Client: What does the starting design look like, and how does it sit? The target is a branched-chain amino acid ABC transporter from Neisseriaceae, possibly just one domain of it.

Target sequence: MAEDKQNAAYENALRQLDELIAHLRSSGEVSCAVAEQEDLMLIRLADLKIDLRPNDEKAIADIDRFYRRHLGDGK

Starting nanobody: EVQLVESGGGLVQPGRSLTLSCAASGFTISNNTVGWYRQAPGKQRELVAAIGRGRTTYADSVKGRFTISRDNAKNSIYLQMNSLRPEDTALYYCAALDLGDDMEMYWGQGTQVTVSS

Predicted structure:
Amino acid sequence: MAEDKQNAAYENALRQLDELIAHLRSSGEVSCAVAEQEDLMLIRLADLKIDLRPNDEKAIADIDRFYRRHLGDGK
Amino acid sequence: EVQLVESGGGLVQPGRSLTLSCAASGFTISNNTVGWYRQAPGKQRELVAAIGRGRTTYADSVKGRFTISRDNAKNSIYLQMNSLRPEDTALYYCAALDLGDDMEMYWGQGTQVTVSS
């Protein structure tokens, strides 16, 4: 039961990471300063996608919070 | 307060080596993605190298010549620059991104690297 709920949150976080990465790669209209953030951001998100574990509760919550801020309303 | 302090820049001849250092305080580098950027006069700032949990990324122009590394005990990152070329002349910045801190990008003051005969 707890493992199933944790795995569901984990799988959702992996999907959120995929959407964030795709969004950042497709935006194309970023300024120089935004582009610098997006470069290191893409590397961070790609690392999380590879290294995230189901018990990384803080990281999963951080991903969800960031996702909602950037993509949460169908943007 | 997050601080990044670069050191190790200087004037060197082409073909020589330098090691840049970046000491971090106010956050733990092993839990974050950190990297080196550079900006040459009249050009946009560009990513040179980045390191996450255990993976590294390099700009194509420096692959095989530059190596980024991390020392968790010293909370520091390094950039080993070998076979330096005049085109590597730039102001080099240490940078960090903390996902959990509202995506704050933190920058050092920069250290100048000049490669000239």
């Amino acid at each position: 039961m707890a493992e199933d709920k944790q795995n569901a949150a984990y799988e959702n976080a992996l999907r959120q990471l995929d959407e964030l990465i795709a969004h950042l790669r497709s935006s194309g209209e970023v300024s120089c300063a935004v582009a610098e953030q997006e470069d290191l951001m893409l590397i961070r998100l790609a690392d999380l996608k590879i290294d995230l574990r189901p018990n990384d509760e803080k990281a999963i919550a951080d991903i969800d919070r960031f996702y909602r801020r950037h993509l949460g309303d169908g943007k | 307060e997050v601080q990044l302090v670069e050191s190790g820049g200087g004037l060197v001849q082409p073909g020589r080596s330098l090691t840049l250092s970046c000491a971090a305080s106010g956050f733990t580098i092993s839990n974050n993605t950190v990297g080196w950027y550079r900006q040459a006069p009249g050009k946009q700032r560009e990513l040179v190298a980045a390191i996450g949990r255990g993976r590294t990324t390099y700009a194509d122009s420096v692959k095989g010549r530059f190596t980024i590394s991390r020392d968790n005990a010293k909370n520091s990152i390094y950039l080993q620059m070998n076979s330096l070329r005049p085109e590597d002349t730039a102001l080099y910045y240490c940078a960090a991104l903390d996902l959990g801190d509202d995506m704050e990008m933190y920058w050092g003051q920069g250290t100048q690297v000049t490669v000239s005969s």

Consultant: All structures and binding effects discussed here are inferred by computation, not observed. Numbering runs sequentially along each chain, with no antibody scheme.

The nanobody lies against a helical surface. In CDR1, Asn31 and Thr33 meet target Arg44. In CDR2, Arg53 and Arg55 reach the acidic patch of target Asp47 and Asp51. CDR3 lays Leu97, Leu99, Met103 and Met105 over target Leu40, Met41 and Phe66, while framework Tyr37, Arg45 and Trp107 gather around target Glu36. Each trial alters the template, meaning the best binder so far.

Client: Trial 1 is T33A, L99F and M105L. Thr33 touches target Leu40, Ile43 and Arg44, Leu99 meets target Phe66, and Met105 covers target Gln37 and Leu40. What follows?

Consultant: Predicted affinity is essentially unchanged, so the template stays. Phe99 reaches target Leu45, Leu48, Asp62 and Ile63, and Leu105 keeps methionine's partners. Ala33 loses target Ile43, however, and binder Arg53 stops resting on target Asp51, so gains and losses may cancel.

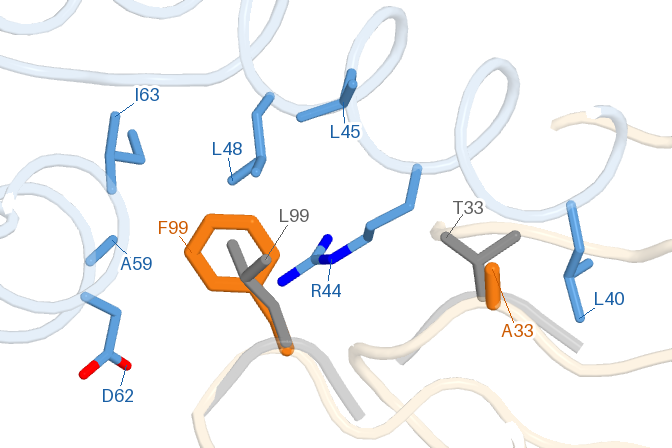
L99F and T33A near target Leu40, Arg44, Leu48 and Ile63, with old side chains gray, new ones orange and target residues blue. The close-ups each come from a single predicted structure, whose polar contacts are dashed; the text counts only contacts that most of the models share.

Client: Trial 2 pairs N31T with L99D. Asn31 has a backbone hydrogen bond to target Arg44, and Leu99 leans on target Phe66.

Consultant: This is computed to be roughly neutral and is not kept. Thr31 has no lasting contact, but Asp99 forms a salt bridge with target Arg44, which may offset the lost hydrogen bond and packing.

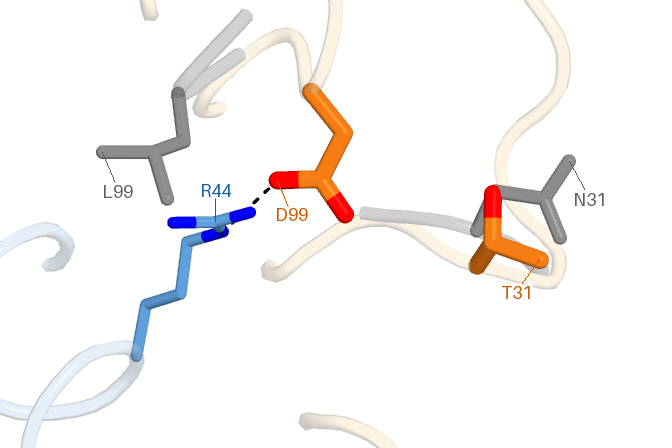
L99D and N31T beside target Arg44, with the old binder superimposed on the new pose.

Client: What about trial 3, with N31Y, T57L and G100N? Asn31 bonds to target Arg44, Thr57 rests on target Ile43, and Gly100 grazes target Asp62 and Arg65.

Consultant: They are expected to reduce affinity. The variant has no reliable placement on the target, so contacts cannot explain the loss.

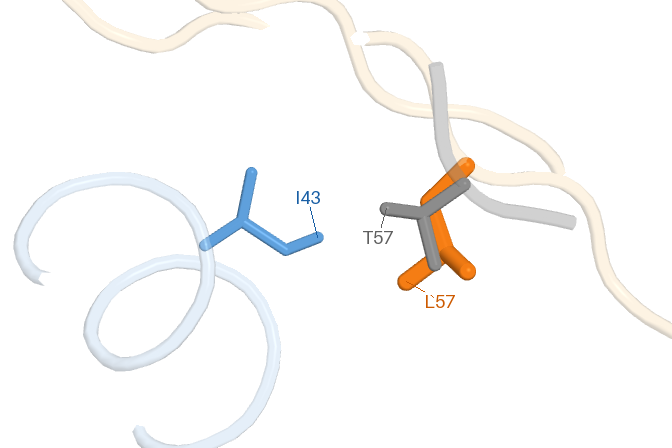
T57L beside target Ile43.

Client: Trial 4 brings R55W, A95Y and L99D. Arg55 lies on target Ile50 and pairs with target Asp51, Ala95 skims target Leu40, and Leu99 touches target Phe66.

Consultant: A large predicted loss, with no dependable structure. L99D is tolerated in trial 2, so suspicion falls on removing the salt bridge at position 55 or crowding position 95 with a ring.

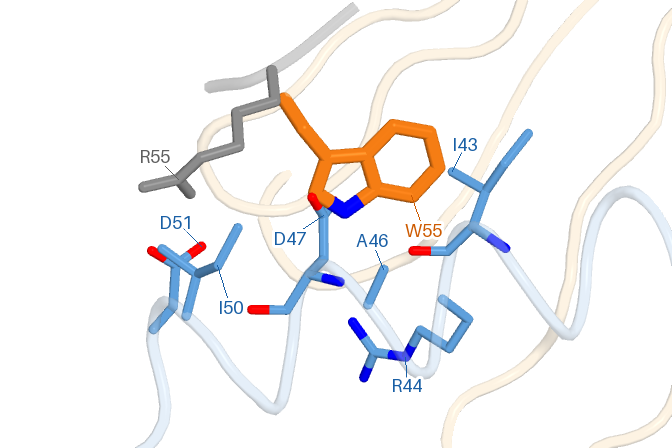
R55W near target Asp47, Ile50 and Asp51, with the variant superimposed on the earlier design's pose.

Client: Trial 5 is N32Q, R55Y and D102G. Arg55 has those same partners, while Asn32 lightly meets target Arg44 and Asp102 brushes target Arg69.

Consultant: The set is computed to be unfavorable, and its binding geometry is uncertain. Losing a positive charge near the acidic patch may contribute, as may a loop loosened by glycine.

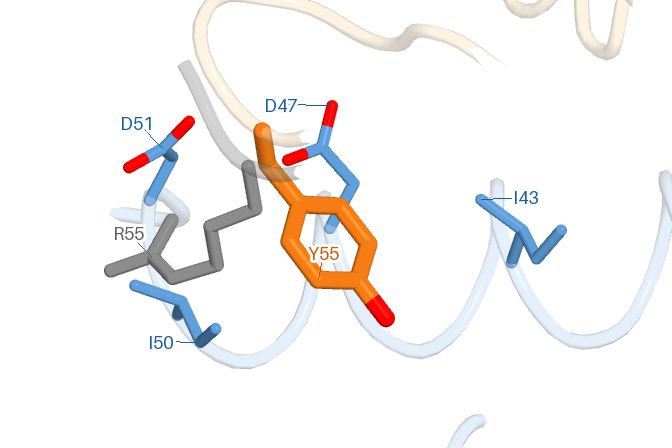
R55Y near target Ile43, Asp47, Ile50 and Asp51.

Client: And R53K, G100W and M103Y in trial 6? Arg53 hydrogen-bonds to target Asp47 and Asp51, Gly100 grazes target Asp62 and Arg65, and Met103 covers target Met41 and Phe66.

Consultant: No appreciable change is predicted, and the starting design remains the template. Lys53 forms a salt bridge with target Asp51, Trp100 spreads over target Leu48, Asp62, Ile63 and Phe66, and Tyr103 meets target Gln37, Phe66 and His70. Binder Thr33 and Thr57 lose some packing, so the interface may be shifting more than improving.

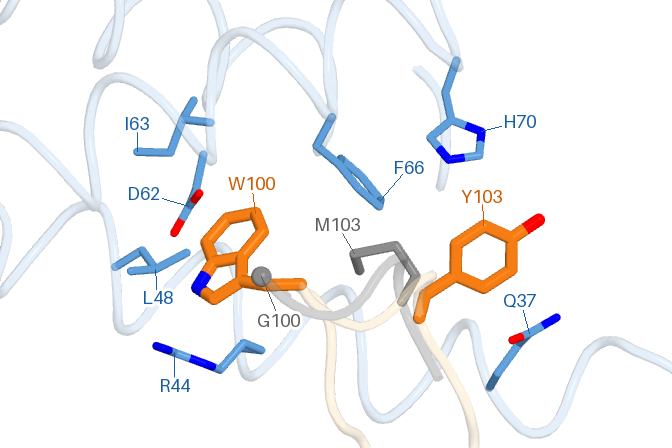
G100W and M103Y among target Gln37, Leu48, Ile63, Phe66 and His70.

Client: Trial 7 combines G35F and M103W. Gly35 has no regular partner, and Met103 sits against target Met41 and Phe66.

Consultant: The pair is expected to reduce affinity. No trustworthy pose emerges. Either large ring might be hard to accommodate, but that is conjecture.

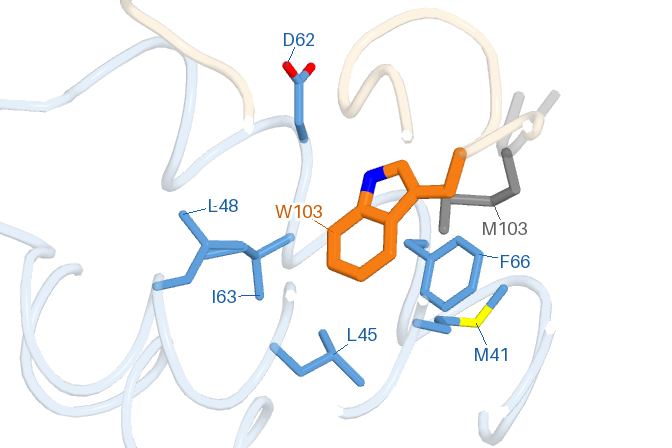
M103W near target Met41, Leu45 and Phe66.

Client: Trial 8 makes G54R, T57K and L99F. Gly54 has no consistent contact, Thr57 touches target Ile43, and Leu99 touches target Phe66.

Consultant: A predicted gain, and all three enter the template. Arg54 lies along target Asp47, Ile50 and Asp51, with a backbone hydrogen bond to the first and a salt bridge to the last. Lys57 keeps target Ile43 and pairs with target Asp39. Phe99 settles among target Arg44, Leu45, Leu48, Asp62, Ile63 and Phe66.

The positive charges plausibly complement the aspartates while the ring fills a largely hydrophobic pocket. No single substitution can take the credit, especially as L99F also appears in the neutral trial 1.

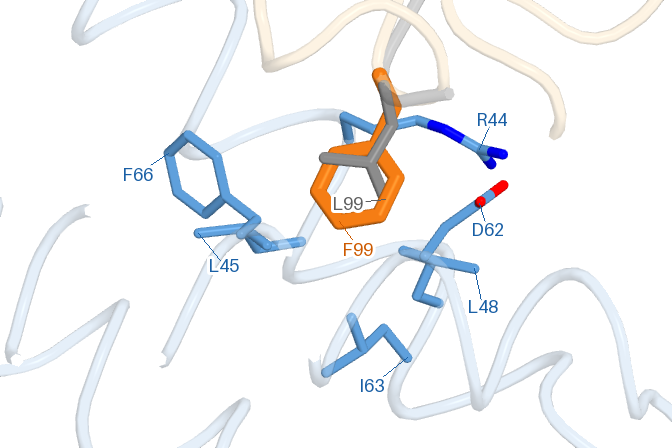
L99F among target Arg44, Leu45, Leu48, Asp62, Ile63 and Phe66.

Client: Trial 9 applies G52A, R53M and R55Q. In this template Gly52 skims target Ile43 and Asp47, Arg53 has a salt bridge to target Asp51, and Arg55 has one to target Asp47.

Consultant: That is computed to be unfavorable. Ala52 touches target Asp47, and Met53 and Gln55 make backbone hydrogen bonds to it, but both salt bridges disappear, as does that of binder Lys57. Weaker charge complementarity is a likely cause.

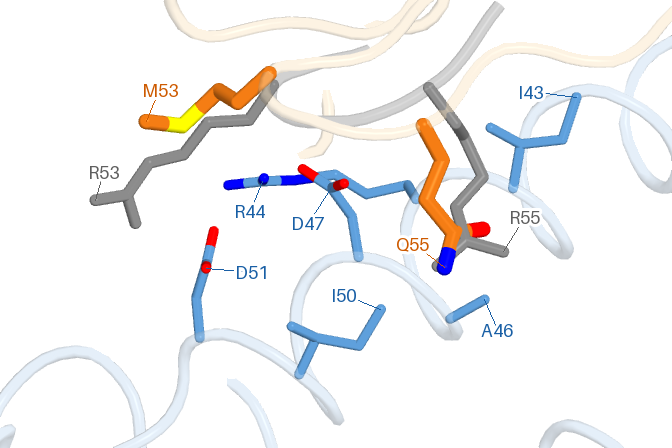
R55Q and R53M near target Ala46, Asp47, Ile50 and Asp51.

Client: How does trial 10 fare, with T33V, G52H and M103Y? Thr33 contacts target Leu40 and Ile43, Gly52 lies just beside target Asp47, and Met103 meets target Met41, Leu45 and Phe66.

Consultant: It gives a predicted loss. Val33 adds target Arg44, Tyr103 lies on target Phe66 and Arg69, and His52 hydrogen-bonds to target Asp47. Binder Arg53 and Arg54 both lose their backbone bonds to that aspartate, which suggests the histidine displaces the loop.

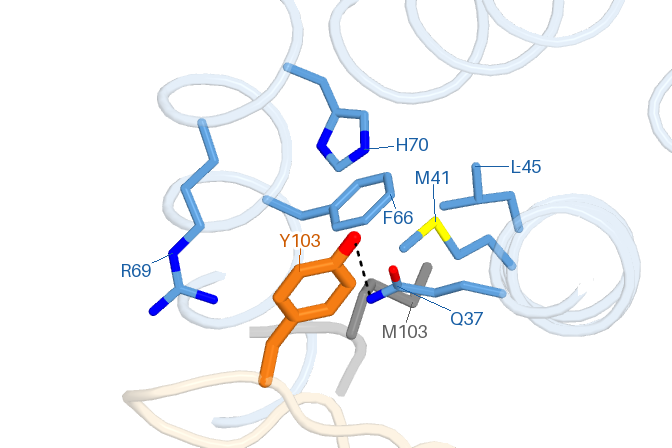
M103Y near target Met41, Leu45, Phe66 and Arg69.

Client: Trial 11 is G52A with R53G. Gly52 brushes target Ile43 and Asp47, and Arg53 engages target Asp47 and Asp51.

Consultant: These are expected to reduce affinity. Ala52 gains packing against target Ile43 and Arg44, but Gly53 hardly reaches the surface, and binder Arg54 loses packing too. The missing salt bridge and an altered loop shape could both matter.

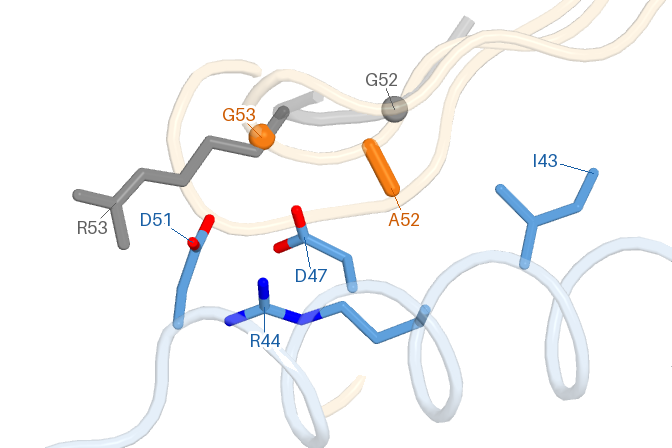
G52A and R53G near target Ile43, Arg44, Asp47 and Asp51.

Client: Trial 12 restores two starting residues through K57T and F99L. Lys57 pairs with target Asp39, and Phe99 occupies the pocket around target Leu48 and Ile63.

Consultant: The reversal is computed to be unfavorable. Thr57 keeps only target Ile43, and Leu99 reaches only target Asp62 and Phe66. Binder Arg54 remains but loses its hold on target Asp47. Lys57, Phe99 or both therefore appear to contribute in this template.

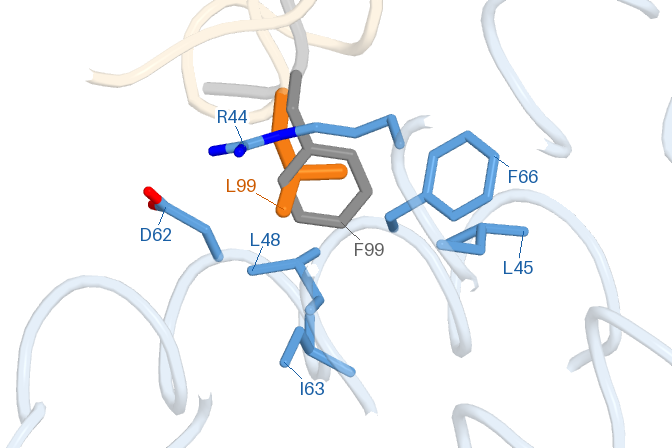
F99L among target Leu45, Leu48, Asp62, Ile63 and Phe66.

Client: Trial 13 has A50S, G52Y and R55Y. Ala50 and Gly52 make glancing contact around target Ile43, while Arg55 runs along target Ile43, Ala46 and Asp47.

Consultant: The combination is expected to reduce affinity sharply. Without a credible pose the cause is open, though two new rings may overcrowd CDR2.

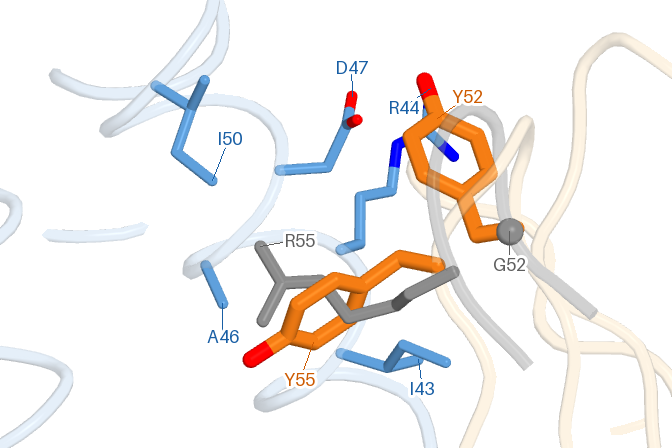
R55Y and G52Y near target Ile43, Ala46 and Asp47.

Client: What of A50D and F99H in trial 14? Ala50 grazes target Leu40 and Ile43, and Phe99 fills the pocket beside target Phe66.

Consultant: They are computed to be strongly unfavorable, and the binder cannot be placed with confidence. Both put more polar groups beside hydrophobic surface, where shedding water would probably be costly.

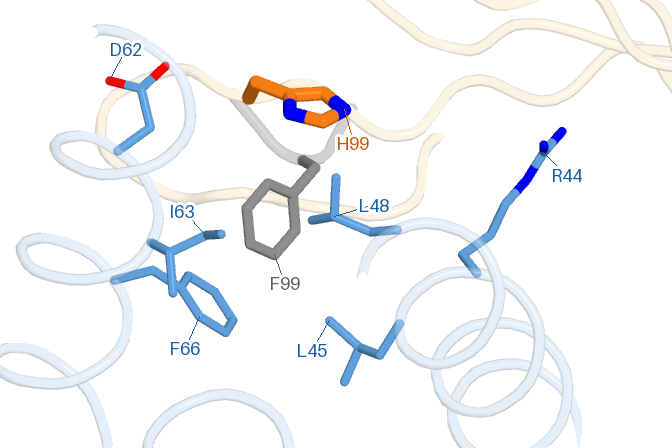
F99H among target Leu45, Leu48, Ile63 and Phe66.

Client: Trial 15 is V34L and R55H. Val34 only skims target Leu40. Arg55 rests on target Ile43 and Ala46 and forms a salt bridge with target Asp47.

Consultant: This pair is expected to enhance affinity, and both join the template. Leu34 remains marginal to the interface. His55 keeps target Ala46 and hydrogen-bonds to target Asp47 through both backbone and side chain, so a salt bridge seems dispensable here. The benefit might come from those bonds or from leucine packing within the nanobody.

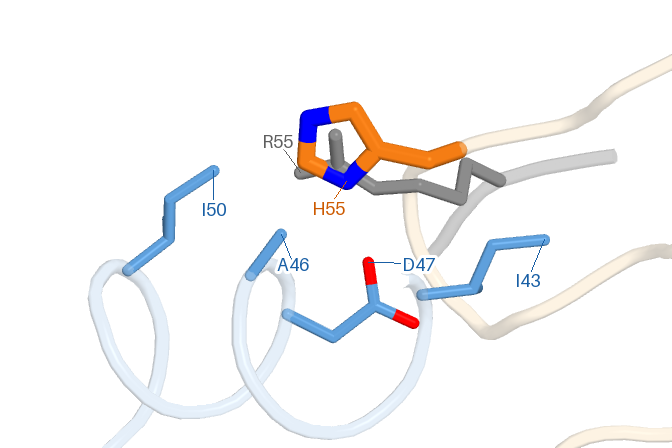
R55H near target Ile43, Ala46, Asp47 and Ile50.

Client: Trial 16 introduces N31T, M103A and E104K. Asn31 has its backbone bond to target Arg44, Met103 touches target Met41 and Phe66, and Glu104 has no stable partner.

Consultant: The set is computed to be favorable and is carried into the template. Thr31 keeps the bond. Ala103 retains both partners and adds a backbone hydrogen bond to target Gln37. Nearby, binder Phe99 gains target Met41 and binder Asp102 bonds to target His70. The smaller residue may let CDR3 settle closer. Lys104 makes no persistent contact, though its charge might suit this acidic target from a distance.

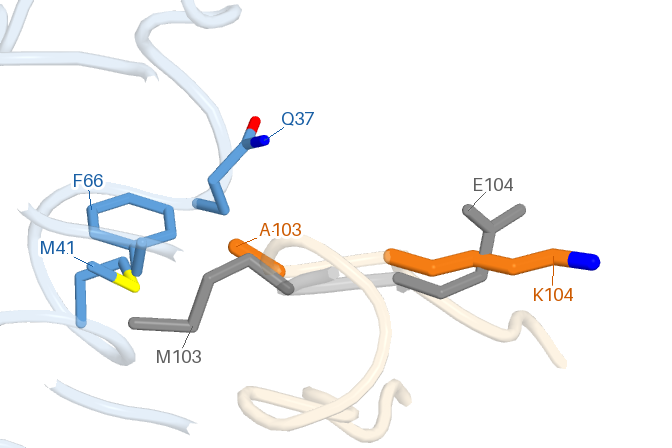
M103A and E104K with target Gln37, Met41 and Phe66.

Client: Trial 17 replaces three glycines: G35D, G52N and G100A. Gly35 brushes target Leu40, Gly52 brushes target Ile43 and Asp47, and Gly100 now has a backbone bond to target Arg65.

Consultant: The predicted loss is large, and there is no reliable complex to inspect. Glycine permits tight spaces and unusual backbone angles, which one or more of these sites may need, although position 100 accepts tryptophan in trial 6.

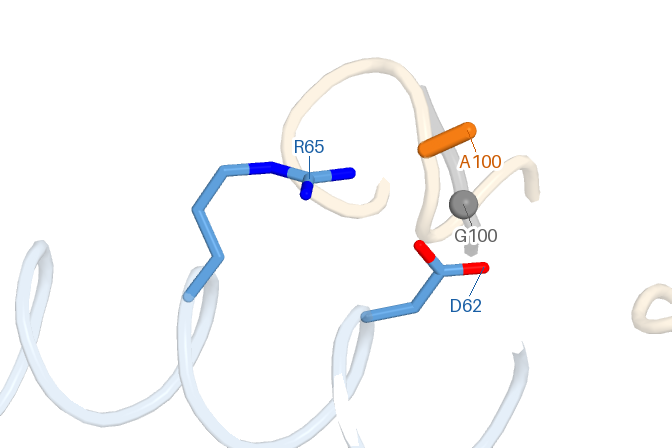
G100A near target Asp62 and Arg65.

Client: Trial 18 is G52R, F99S and A103Y. Gly52 sits lightly by target Asp47, Phe99 is in the pocket around target Leu48, and Ala103 meets target Gln37, Met41 and Phe66.

Consultant: These are expected to reduce affinity greatly. Arg52 gains a salt bridge to target Asp47, but binder Arg53 and Arg54 lose their backbone bonds there. Tyr103 extends to target His70, while Ser99 merely grazes target Arg44. A vacated pocket and a disturbed CDR2 probably outweigh the additions.

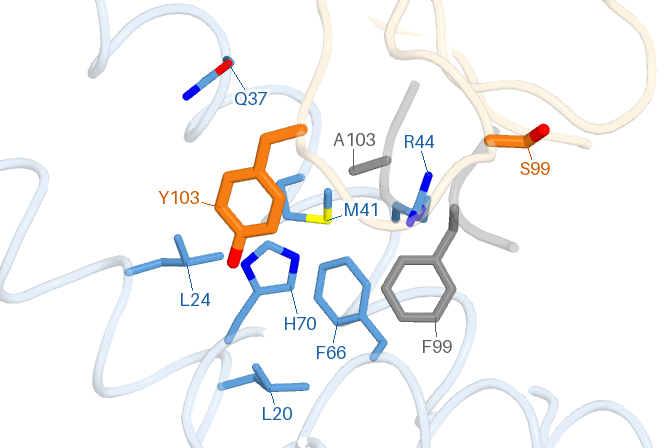
A103Y and F99S near target Gln37, Met41, Arg44, Phe66 and His70.

Client: Trial 19 combines G52Y, R53H and H55F. Gly52 skims target Ile43 and Asp47, Arg53 pairs with target Asp51, and His55 bonds to target Asp47.

Consultant: That brings a large predicted loss. Tyr52 hydrogen-bonds to target Arg44, His53 does so to target Asp47, and Phe55 lies on target Asp47 and Ile50. Yet the salt bridge at binder position 53 is gone, along with the backbone bonds from positions 31, 53, 54 and 55. The new side-chain contacts seem a poor replacement for that network.

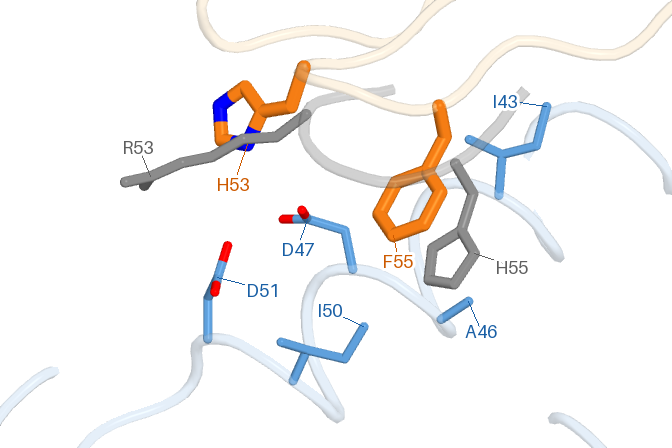
H55F and R53H near target Ala46, Asp47, Ile50 and Asp51.

Client: Which design comes out best overall?

Consultant: The template from trial 16, which carries N31T, V34L, G54R, R55H, T57K, L99F, M103A and E104K. It shows a large predicted gain over the start, and its interface is modelled with confidence.

Final sequence: EVQLVESGGGLVQPGRSLTLSCAASGFTISTNTLGWYRQAPGKQRELVAAIGRRHTKYADSVKGRFTISRDNAKNSIYLQMNSLRPEDTALYYCAALDFGDDAKMYWGQGTQVTVSS

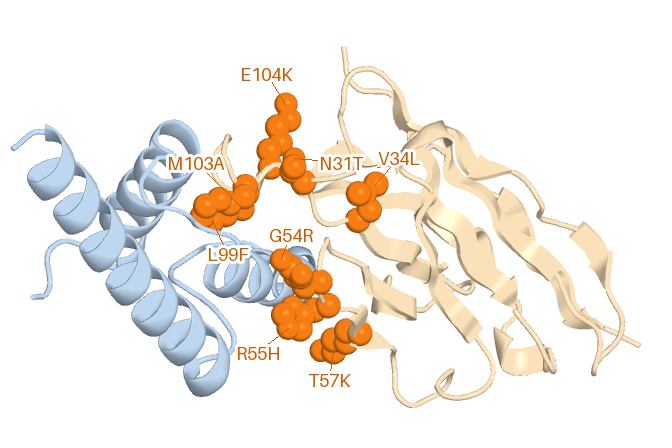
The whole final complex, with the target pale blue, the binder pale orange and side chains that differ from the start as orange spheres.

Client: So what does this target want from a binder?

Consultant: The predictions favor a positively charged CDR2 facing the aspartates, with Arg53 and Arg54 at target Asp51 and Lys57 at target Asp39. They also favor backbone hydrogen bonds from binder positions 53 to 55 onto target Asp47, with a hydrogen-bonding side chain such as histidine at 55.

In CDR3 they favor a hydrophobic ring at position 99, in the pocket lined by target Met41, Leu45, Leu48, Ile63 and Phe66, alongside a small residue at 103 and an aspartate at 102 for target Arg69 and His70. Binder Thr33, Leu97 and Met105 cover target Leu40, and framework Tyr37, Arg45 and Trp107 hold target Glu36.

They argue against stripping the charge from binder position 53, trading Phe99 for a smaller or polar residue, and replacing Gly35, Ala50 or especially Gly52. Every variant with a side chain at 52 gives a predicted loss, even where it adds contacts. Because the substitutions always come in groups, these preferences for individual positions remain inferences.